Student: The target is L-2-amino-thiazoline-4-carboxylic acid hydrolase from Bacillota: MSITNEAKIKDPSTQAMRGLCAKRATTICYMIDEAKKLGLDDAFARKAIWQYGLDIGNEIKKQMKDPSDMVEFAEFFGIGFDKNIYEMQTVAADAEKLHIDFHYCPYVAQWLKMGRPVAELDRLCDIAMEGDRAIGACFEDFKFTLGKTIAQGNCVCEIRFDKVGK

The starting binder is a nanobody: QVQLVESGGGLVQPGGSLRLSCAASGSDFPAFLMGWYRQAPGEQRESVASMIIGVDPVYADSVKGRFTISRDNAKNTVALQMNSLKPEDTAVYYCHALVYKGLLQAEYWGQGTQVTVSS

Predicted complex (target, then binder):
Amino acid sequence: MSITNEAKIKDPSTQAMRGLCAKRATTICYMIDEAKKLGLDDAFARKAIWQYGLDIGNEIKKQMKDPSDMVEFAEFFGIGFDKNIYEMQTVAADAEKLHIDFHYCPYVAQWLKMGRPVAELDRLCDIAMEGDRAIGACFEDFKFTLGKTIAQGNCVCEIRFDKVGK
Amino acid sequence: QVQLVESGGGLVQPGGSLRLSCAASGSDFPAFLMGWYRQAPGEQRESVASMIIGVDPVYADSVKGRFTISRDNAKNTVALQMNSLKPEDTAVYYCHALVYKGLLQAEYWGQGTQVTVSS
Repeated sequence: MSITNEAKIKDPSTQAMRGLCAKRATTICYMIDEAKKLGLDDAFARKAIWQYGLDIGNEIKKQMKDPSDMVEFAEFFGIGFDKNIYEMQTVAADAEKLHIDFHYCPYVAQWLKMGRPVAELDRLCDIAMEGDRAIGACFEDFKFTLGKTIAQGNCVCEIRFDKVGK
Repeated sequence: QVQLVESGGGLVQPGGSLRLSCAASGSDFPAFLMGWYRQAPGEQRESVASMIIGVDPVYADSVKGRFTISRDNAKNTVALQMNSLKPEDTAVYYCHALVYKGLLQAEYWGQGTQVTVSS
């Protein structure tokens, strides 16, 4: 299995921000390595990243006028400079859903640069995605689904928020 | 709520120098990332130089060795020293800031300042 993860946006501001993503990616995988040396699995990382996602999701919720409004949610998620970092493309955005494809992953890029085995990247990516799962969990009316990912050898990461009970 | 104001643009001969300055006002500073973009007529806006607080700057290849970005975090200012200017550096230069409000990002732009390099 091979991974394709080529950046198309290469400007200085985006490079700087991706450098911080790379630092986060590095520390995540070193912490998991050290846990393994102690005979632990990686459940602690999922829990920690989940709490981080709850903090983000609750911050978004505090700023929204109506926490059930998917259109308003889209004004906070997948906007601003994150669009450049992950090379985001909105696939659908309406009252019922927010679907975004990420065309670049700076985490995968860093793990490959570190020489991490390709077989490990799907697991690492899934752990990192606990953040987005927790963001979704902050909202009673939304459900987050992670579709195909770059770490699995696909062209994009499929980020999907949908209204519950449509 | 946050304003970025550029100054220092103008007309200069090829080989000359200019120093752009950007002052930030508002309650969300110091900014996490500050930088400069430019836009020539008929072209897309492009990043020229960028600096995350406490981290070495990053430059576009076309300006490396000629331009220097610097920050004064206490005054919430960023400057761009532009040396050895060329006609292709002619553009409107925009100040850019990225600020965190808690865990969320907020992005701000200045109004732009014209730089013209011609004989």

How does it sit, numbering each chain sequentially?

Tutor: The structures and binding outcomes here all come from computer prediction, not measurement. The binder's framework and CDR2 loop meet target Pro12 and Ser13, with binder Tyr37, Ser47 and Ser50 hydrogen-bonding to that serine. CDR1 and CDR2 cover the helical target residues Ala16, Met17 and Leu20. CDR3 reaches the target's Asp55 to Ile60 stretch, as well as Met17, Phe81 and Asp82.

Student: What does the first trial, p.Leu104Gln + p.Glu107Pro in CDR3, do?

Tutor: It is predicted to impair binding, so the starting design remains the incumbent, our running best. Leu104 lies against target Glu59 and Ile60, and Glu107 grazes Gly80 and Phe81, but the variant cannot be placed reliably. Either lost hydrophobic contact or proline's rigid backbone might be responsible.

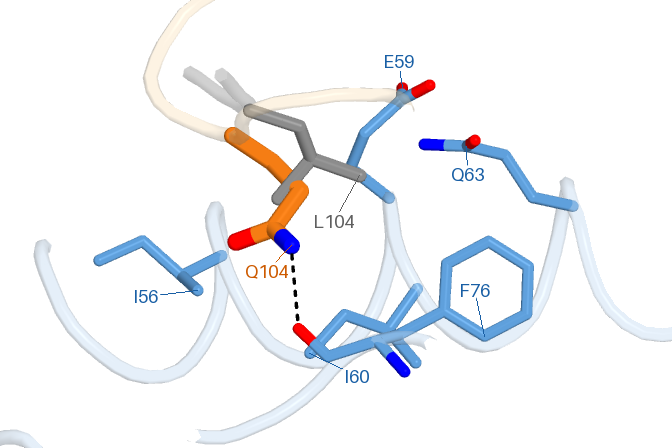
The mutation p.Leu104Gln, with the old side chain gray, the new one orange, and target residues including Glu59 and Ile60 blue. Dashes in these pictures mark polar contacts in a single prediction; the description keeps to bonds found in a majority of the models.

Student: And p.Phe32Ile in CDR1?

Tutor: Predicted affinity increases greatly, making this the incumbent. Phenylalanine contacts target Met17 and Leu20; isoleucine keeps Leu20, while binder Leu33 gains contact with target Ser13. A smaller hydrophobic side chain may let the loop settle better against the helix.

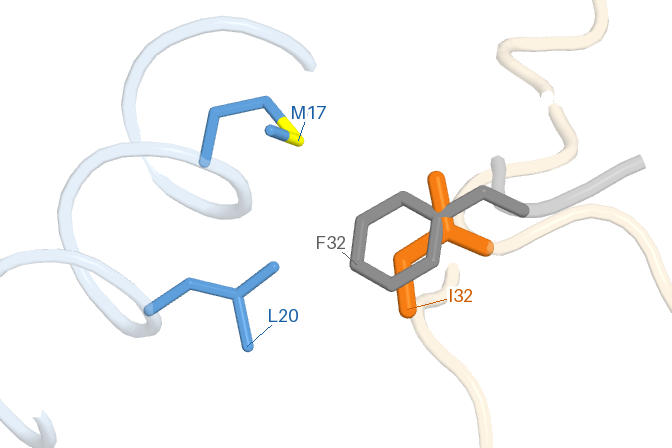
The mutation p.Phe32Ile beside target Met17 and Leu20.

Student: What about p.Ile32Val + p.Ser50Arg + p.Leu103Phe + p.Glu107Met, spanning all three loops?

Tutor: Predicted affinity decreases sharply, and the incumbent stays. There, Ile32 touches target Leu20, Ser50 bonds to Ser13, and Leu103 meets Asp55 and Ile56. The variant has no dependable placement. Arginine may be too bulky for the serine's space, though this trial cannot isolate it.

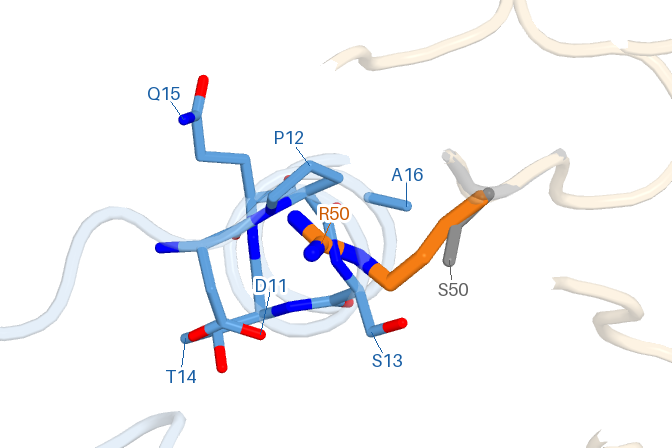
The mutation p.Ser50Arg, laid onto the earlier pose near target Pro12 and Ser13.

Student: How does p.Ile52Met in CDR2 fare?

Tutor: It is predicted to impair binding severely and is dropped. Ile52 rests against target Ala16, Met17 and Leu20; with methionine, the binder's position becomes uncertain. Both are hydrophobic, so the longer, more flexible shape probably fits poorly.

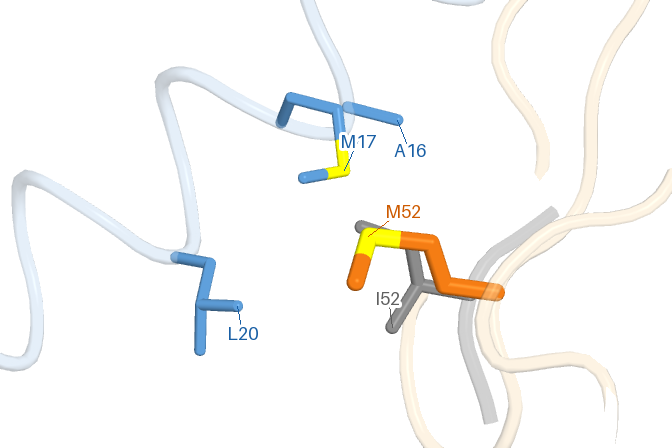
The mutation p.Ile52Met with target Ala16, Met17 and Leu20.

Student: What of p.Ser50Arg + p.Tyr59Asn + p.Leu104Gly + p.Glu107Pro, in CDR2 and CDR3?

Tutor: A large decrease in predicted affinity leaves the incumbent in place. No reliable complex emerges. Tyr59 only brushes target Pro12, so I would sooner suspect losing Ser50's hydroxyl or Leu104's side chain, but the effects are inseparable.

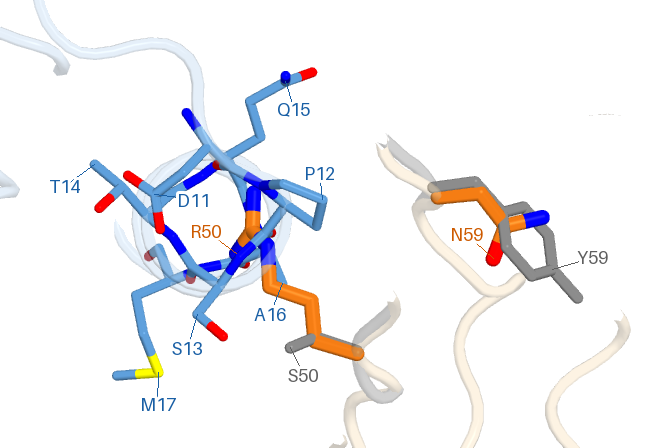
The mutations p.Ser50Arg + p.Tyr59Asn, laid onto the earlier pose along target Asp11 to Met17.

Student: And p.Gly102Asn in CDR3?

Tutor: This mutation is predicted to improve binding and is carried forward. Glycine has no lasting target contact, whereas asparagine lies against target Glu59. A neutral, polar side chain plausibly suits that charged surface, although no hydrogen bond is evident.

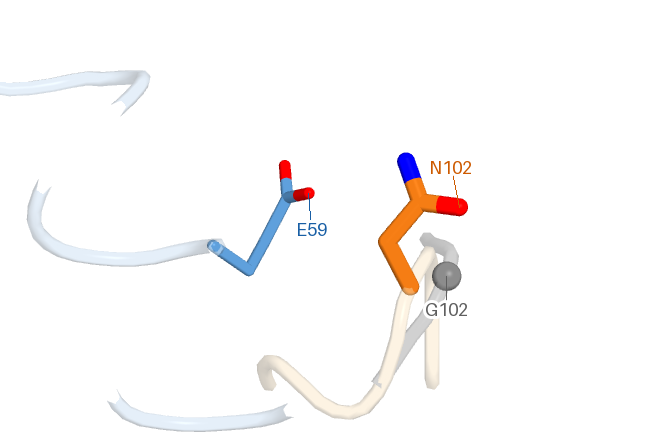
The mutation p.Gly102Asn beside target Glu59.

Student: What happens with p.Asn102Thr + p.Leu104Ser in the same loop?

Tutor: Predicted affinity decreases, so neither is kept. Threonine still meets target Glu59, but Ser104 loses leucine's contacts with Glu59 and Ile60. Binder Leu103 takes those up and leaves target Asp55, suggesting that the loop needs both leucines to cover this helix.

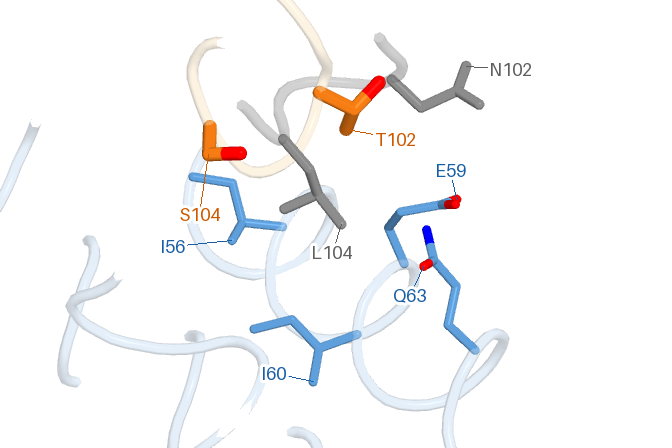
The mutations p.Asn102Thr + p.Leu104Ser with target Ile56, Glu59, Ile60 and Gln63.

Student: How about p.Ser50Val + p.Val58Gln + p.Tyr100Ile + p.Glu107Met, in CDR2 and CDR3?

Tutor: Together they are predicted to impair binding, and the incumbent holds. Val50 lacks serine's hydrogen bonds to target Ser13, and binder Tyr37 loses its packing there. Gln58 retains valine's contacts with target Pro12, Gln15 and Ala16, Ile100 gives up a faint touch on Met17, and Met107 adds Gly80 to its Phe81 contact. The losses around Ser13 seem the likeliest cause.

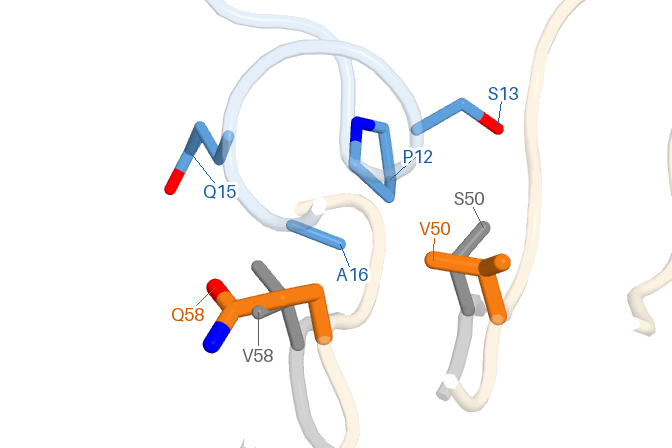
The mutations p.Ser50Val + p.Val58Gln with target Pro12, Ser13, Gln15 and Ala16.

Student: What does p.Ala106Lys in CDR3 do?

Tutor: Predicted affinity is essentially unchanged, and alanine stays. Neither side chain contacts the target steadily, so the added charge apparently finds no partner.

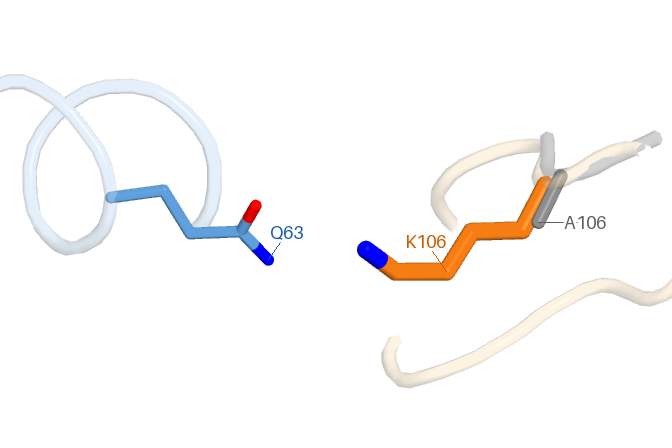
The mutation p.Ala106Lys with target Gln63.

Student: And p.Ser50Leu alone?

Tutor: Predicted affinity decreases steeply, so serine remains. Leucine cannot reproduce the hydroxyl's bonds to the side chain and backbone of target Ser13, and the binder has no clear placement. This trial isolates the position and suggests it needs a small, hydrogen-bonding residue.

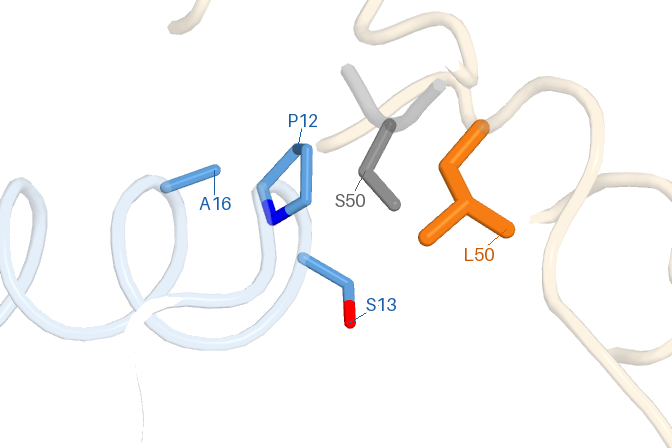
The mutation p.Ser50Leu with target Pro12, Ser13 and Ala16.

Student: What comes of p.Glu107Tyr in CDR3?

Tutor: It is predicted to impair binding and is set aside. Both residues contact target Phe81, but binder Ser47 and Ser50 lose hydrogen bonds to Ser13, and Ile52 loses Leu20. Accommodating the ring may shift the binder at a cost elsewhere.

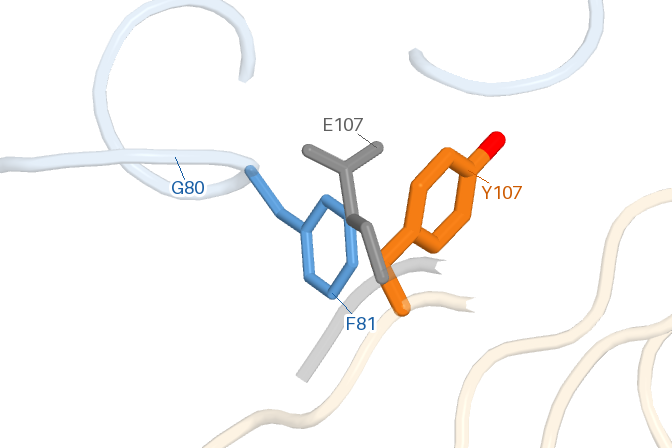
The mutation p.Glu107Tyr beside target Gly80 and Phe81.

Student: What about p.Leu33Phe + p.Ser50Glu, in CDR1 and CDR2?

Tutor: The pair is predicted to impair binding greatly, so the incumbent stands. Leu33 nestles against target Ser13 and Met17, and Ser50 bonds to that same serine. Two larger residues could crowd this patch, but the variant's arrangement is too uncertain to tell.

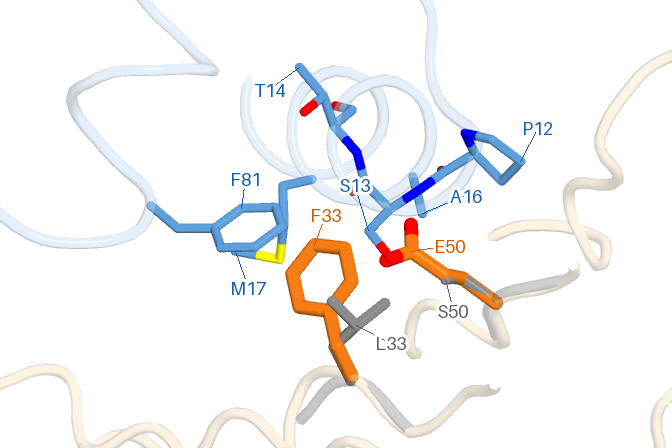
The mutations p.Leu33Phe + p.Ser50Glu, laid onto the earlier pose near target Pro12, Ser13 and Met17.

Student: And p.Leu33Tyr + p.Tyr59Phe + p.Leu103Val + p.Leu104Tyr?

Tutor: Predicted affinity decreases greatly, and none is retained. These mutations replace the leucine facing target Ser13 and Met17 and both leucines along Asp55 to Ile60. Their shapes may matter, but without a trustworthy complex I cannot single one out.

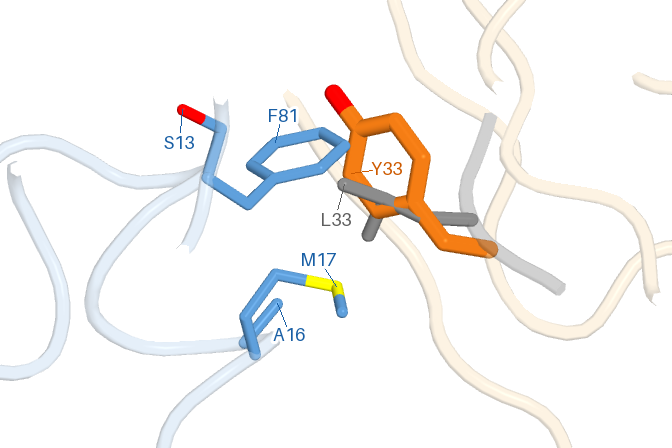
The mutation p.Leu33Tyr with target Ser13, Ala16, Met17 and Phe81.

Student: How does p.Pro30Ile + p.Ile52Thr + p.Val99Leu + p.Tyr100Glu, across all three loops, fare?

Tutor: Predicted affinity increases, and all four enter the incumbent. Thr52, branched like isoleucine but smaller, keeps target Ala16 and Met17 while releasing Leu20. The other three new residues make no steady contact. Binder Ile32 gains target Met17, but Ser50 loses Pro12, and Gln105 loses hydrogen bonds to Phe81 and Asp82. These contacts do not clearly explain the gain.

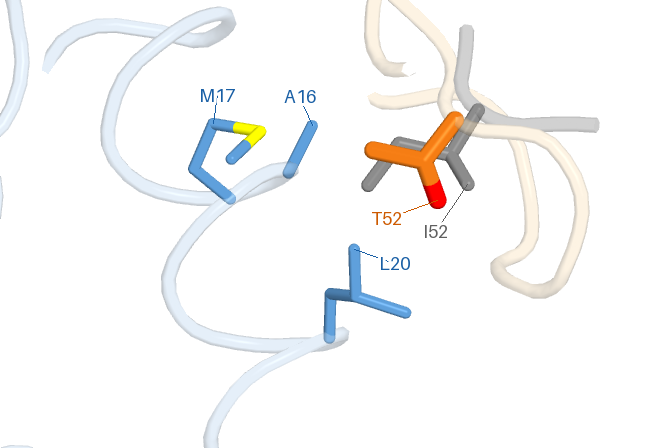
The mutation p.Ile52Thr with target Ala16, Met17 and Leu20.

Student: What of p.Gly54Trp + p.Leu98Ser, in CDR2 and CDR3?

Tutor: They are predicted to impair binding severely and are discarded. Trp54 trades glycine's backbone hydrogen bond to target Lys23 for contact with Leu20 and Lys23. Ser98 keeps target Phe81 but loses Met17. Despite some new packing elsewhere, binder Ile32 also leaves Met17, and Ser47 and Ser50 lose bonds to Ser13. Uncovering the methionine or making room for tryptophan could each be costly.

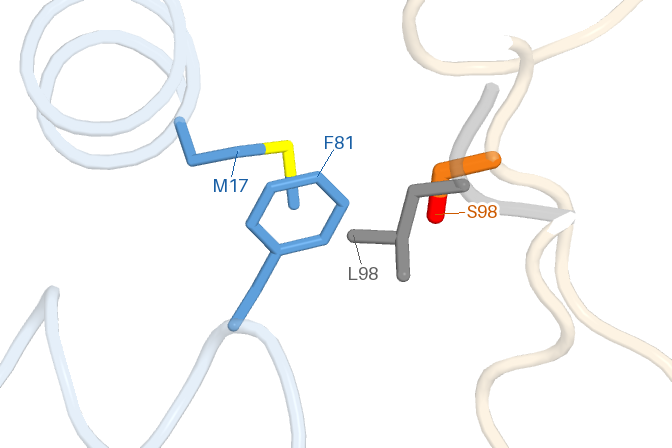
The mutation p.Leu98Ser with target Met17 and Phe81.

Student: And p.Leu33Ile in CDR1?

Tutor: Predicted affinity decreases sharply, so leucine stays. Leucine touches target Ser13, Met17 and Phe81, whereas isoleucine touches Ala16 and Met17. Again binder Ile32 loses Met17, and Ser47 and Ser50 lose bonds to Ser13. Merely moving the branch nearer the backbone appears to disturb the fit.

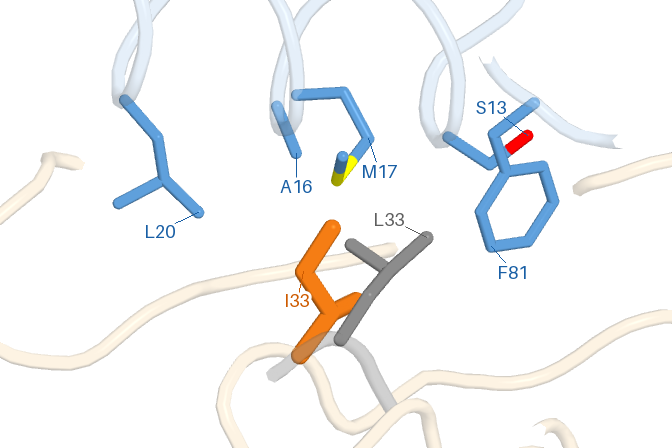
The mutation p.Leu33Ile with target Ser13, Ala16, Met17, Leu20 and Phe81.

Student: What does p.Val55Gly + p.Leu98Ile, in CDR2 and CDR3, do?

Tutor: It is predicted to improve binding and becomes the incumbent. Ile98 preserves leucine's contacts with target Met17 and Phe81. Val55 presses against target Gly19 and Lys23, while glycine only skims Lys23, and binder Thr52 now reaches Leu20. Removing valine may let CDR2 settle closer, though either mutation could contribute.

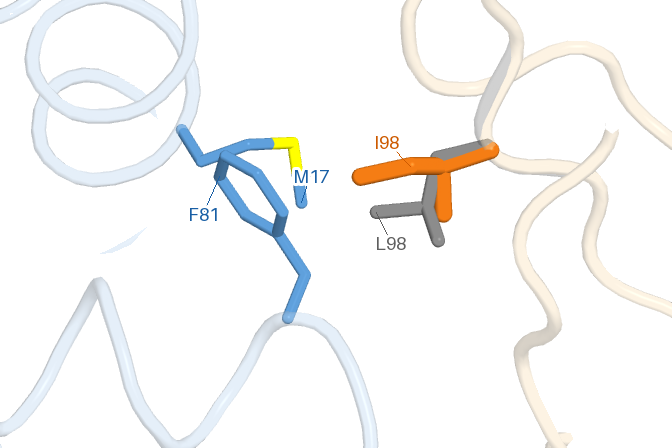
The mutation p.Leu98Ile with target Met17 and Phe81.

Student: Which design is best overall?

Tutor: That incumbent, with this sequence: QVQLVESGGGLVQPGGSLRLSCAASGSDFIAILMGWYRQAPGEQRESVASMTIGGDPVYADSVKGRFTISRDNAKNTVALQMNSLKPEDTAVYYCHAILEKNLLQAEYWGQGTQVTVSS

It carries p.Pro30Ile + p.Phe32Ile + p.Ile52Thr + p.Val55Gly + p.Leu98Ile + p.Val99Leu + p.Tyr100Glu + p.Gly102Asn. Its predicted affinity is far above the starting design's, and its interface is modelled with confidence.

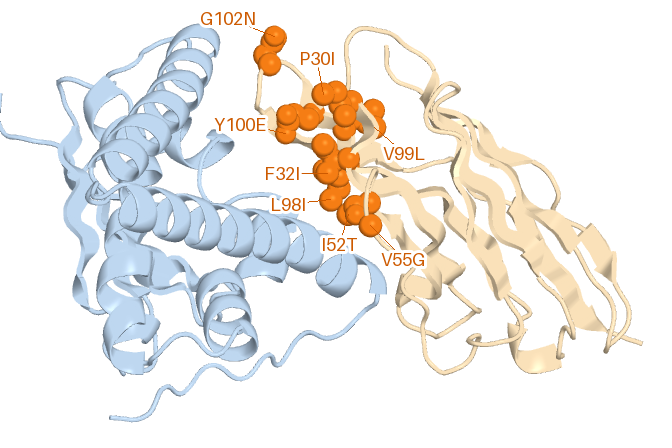
The whole final complex, target pale blue and binder pale orange, with side chains that differ from the start as orange spheres.

Student: So what does this target want from a binder?

Tutor: The predictions favor hydrogen bonds to target Ser13 from binder Tyr37, Ser47 and a small Ser50. Around target Met17, Leu20 and Phe81, they favor compact branched side chains: Ile32, Thr52, Ile98 and specifically leucine at 33. Along target Asp55 to Ile60, they favor polar Asn102 beside hydrophobic Leu103 and Leu104. They disfavor bulk at binder position 50, phenylalanine at 32, isoleucine at 33, methionine at 52 and tyrosine at 107, along with new contacts that come at the expense of the bonds to target Ser13.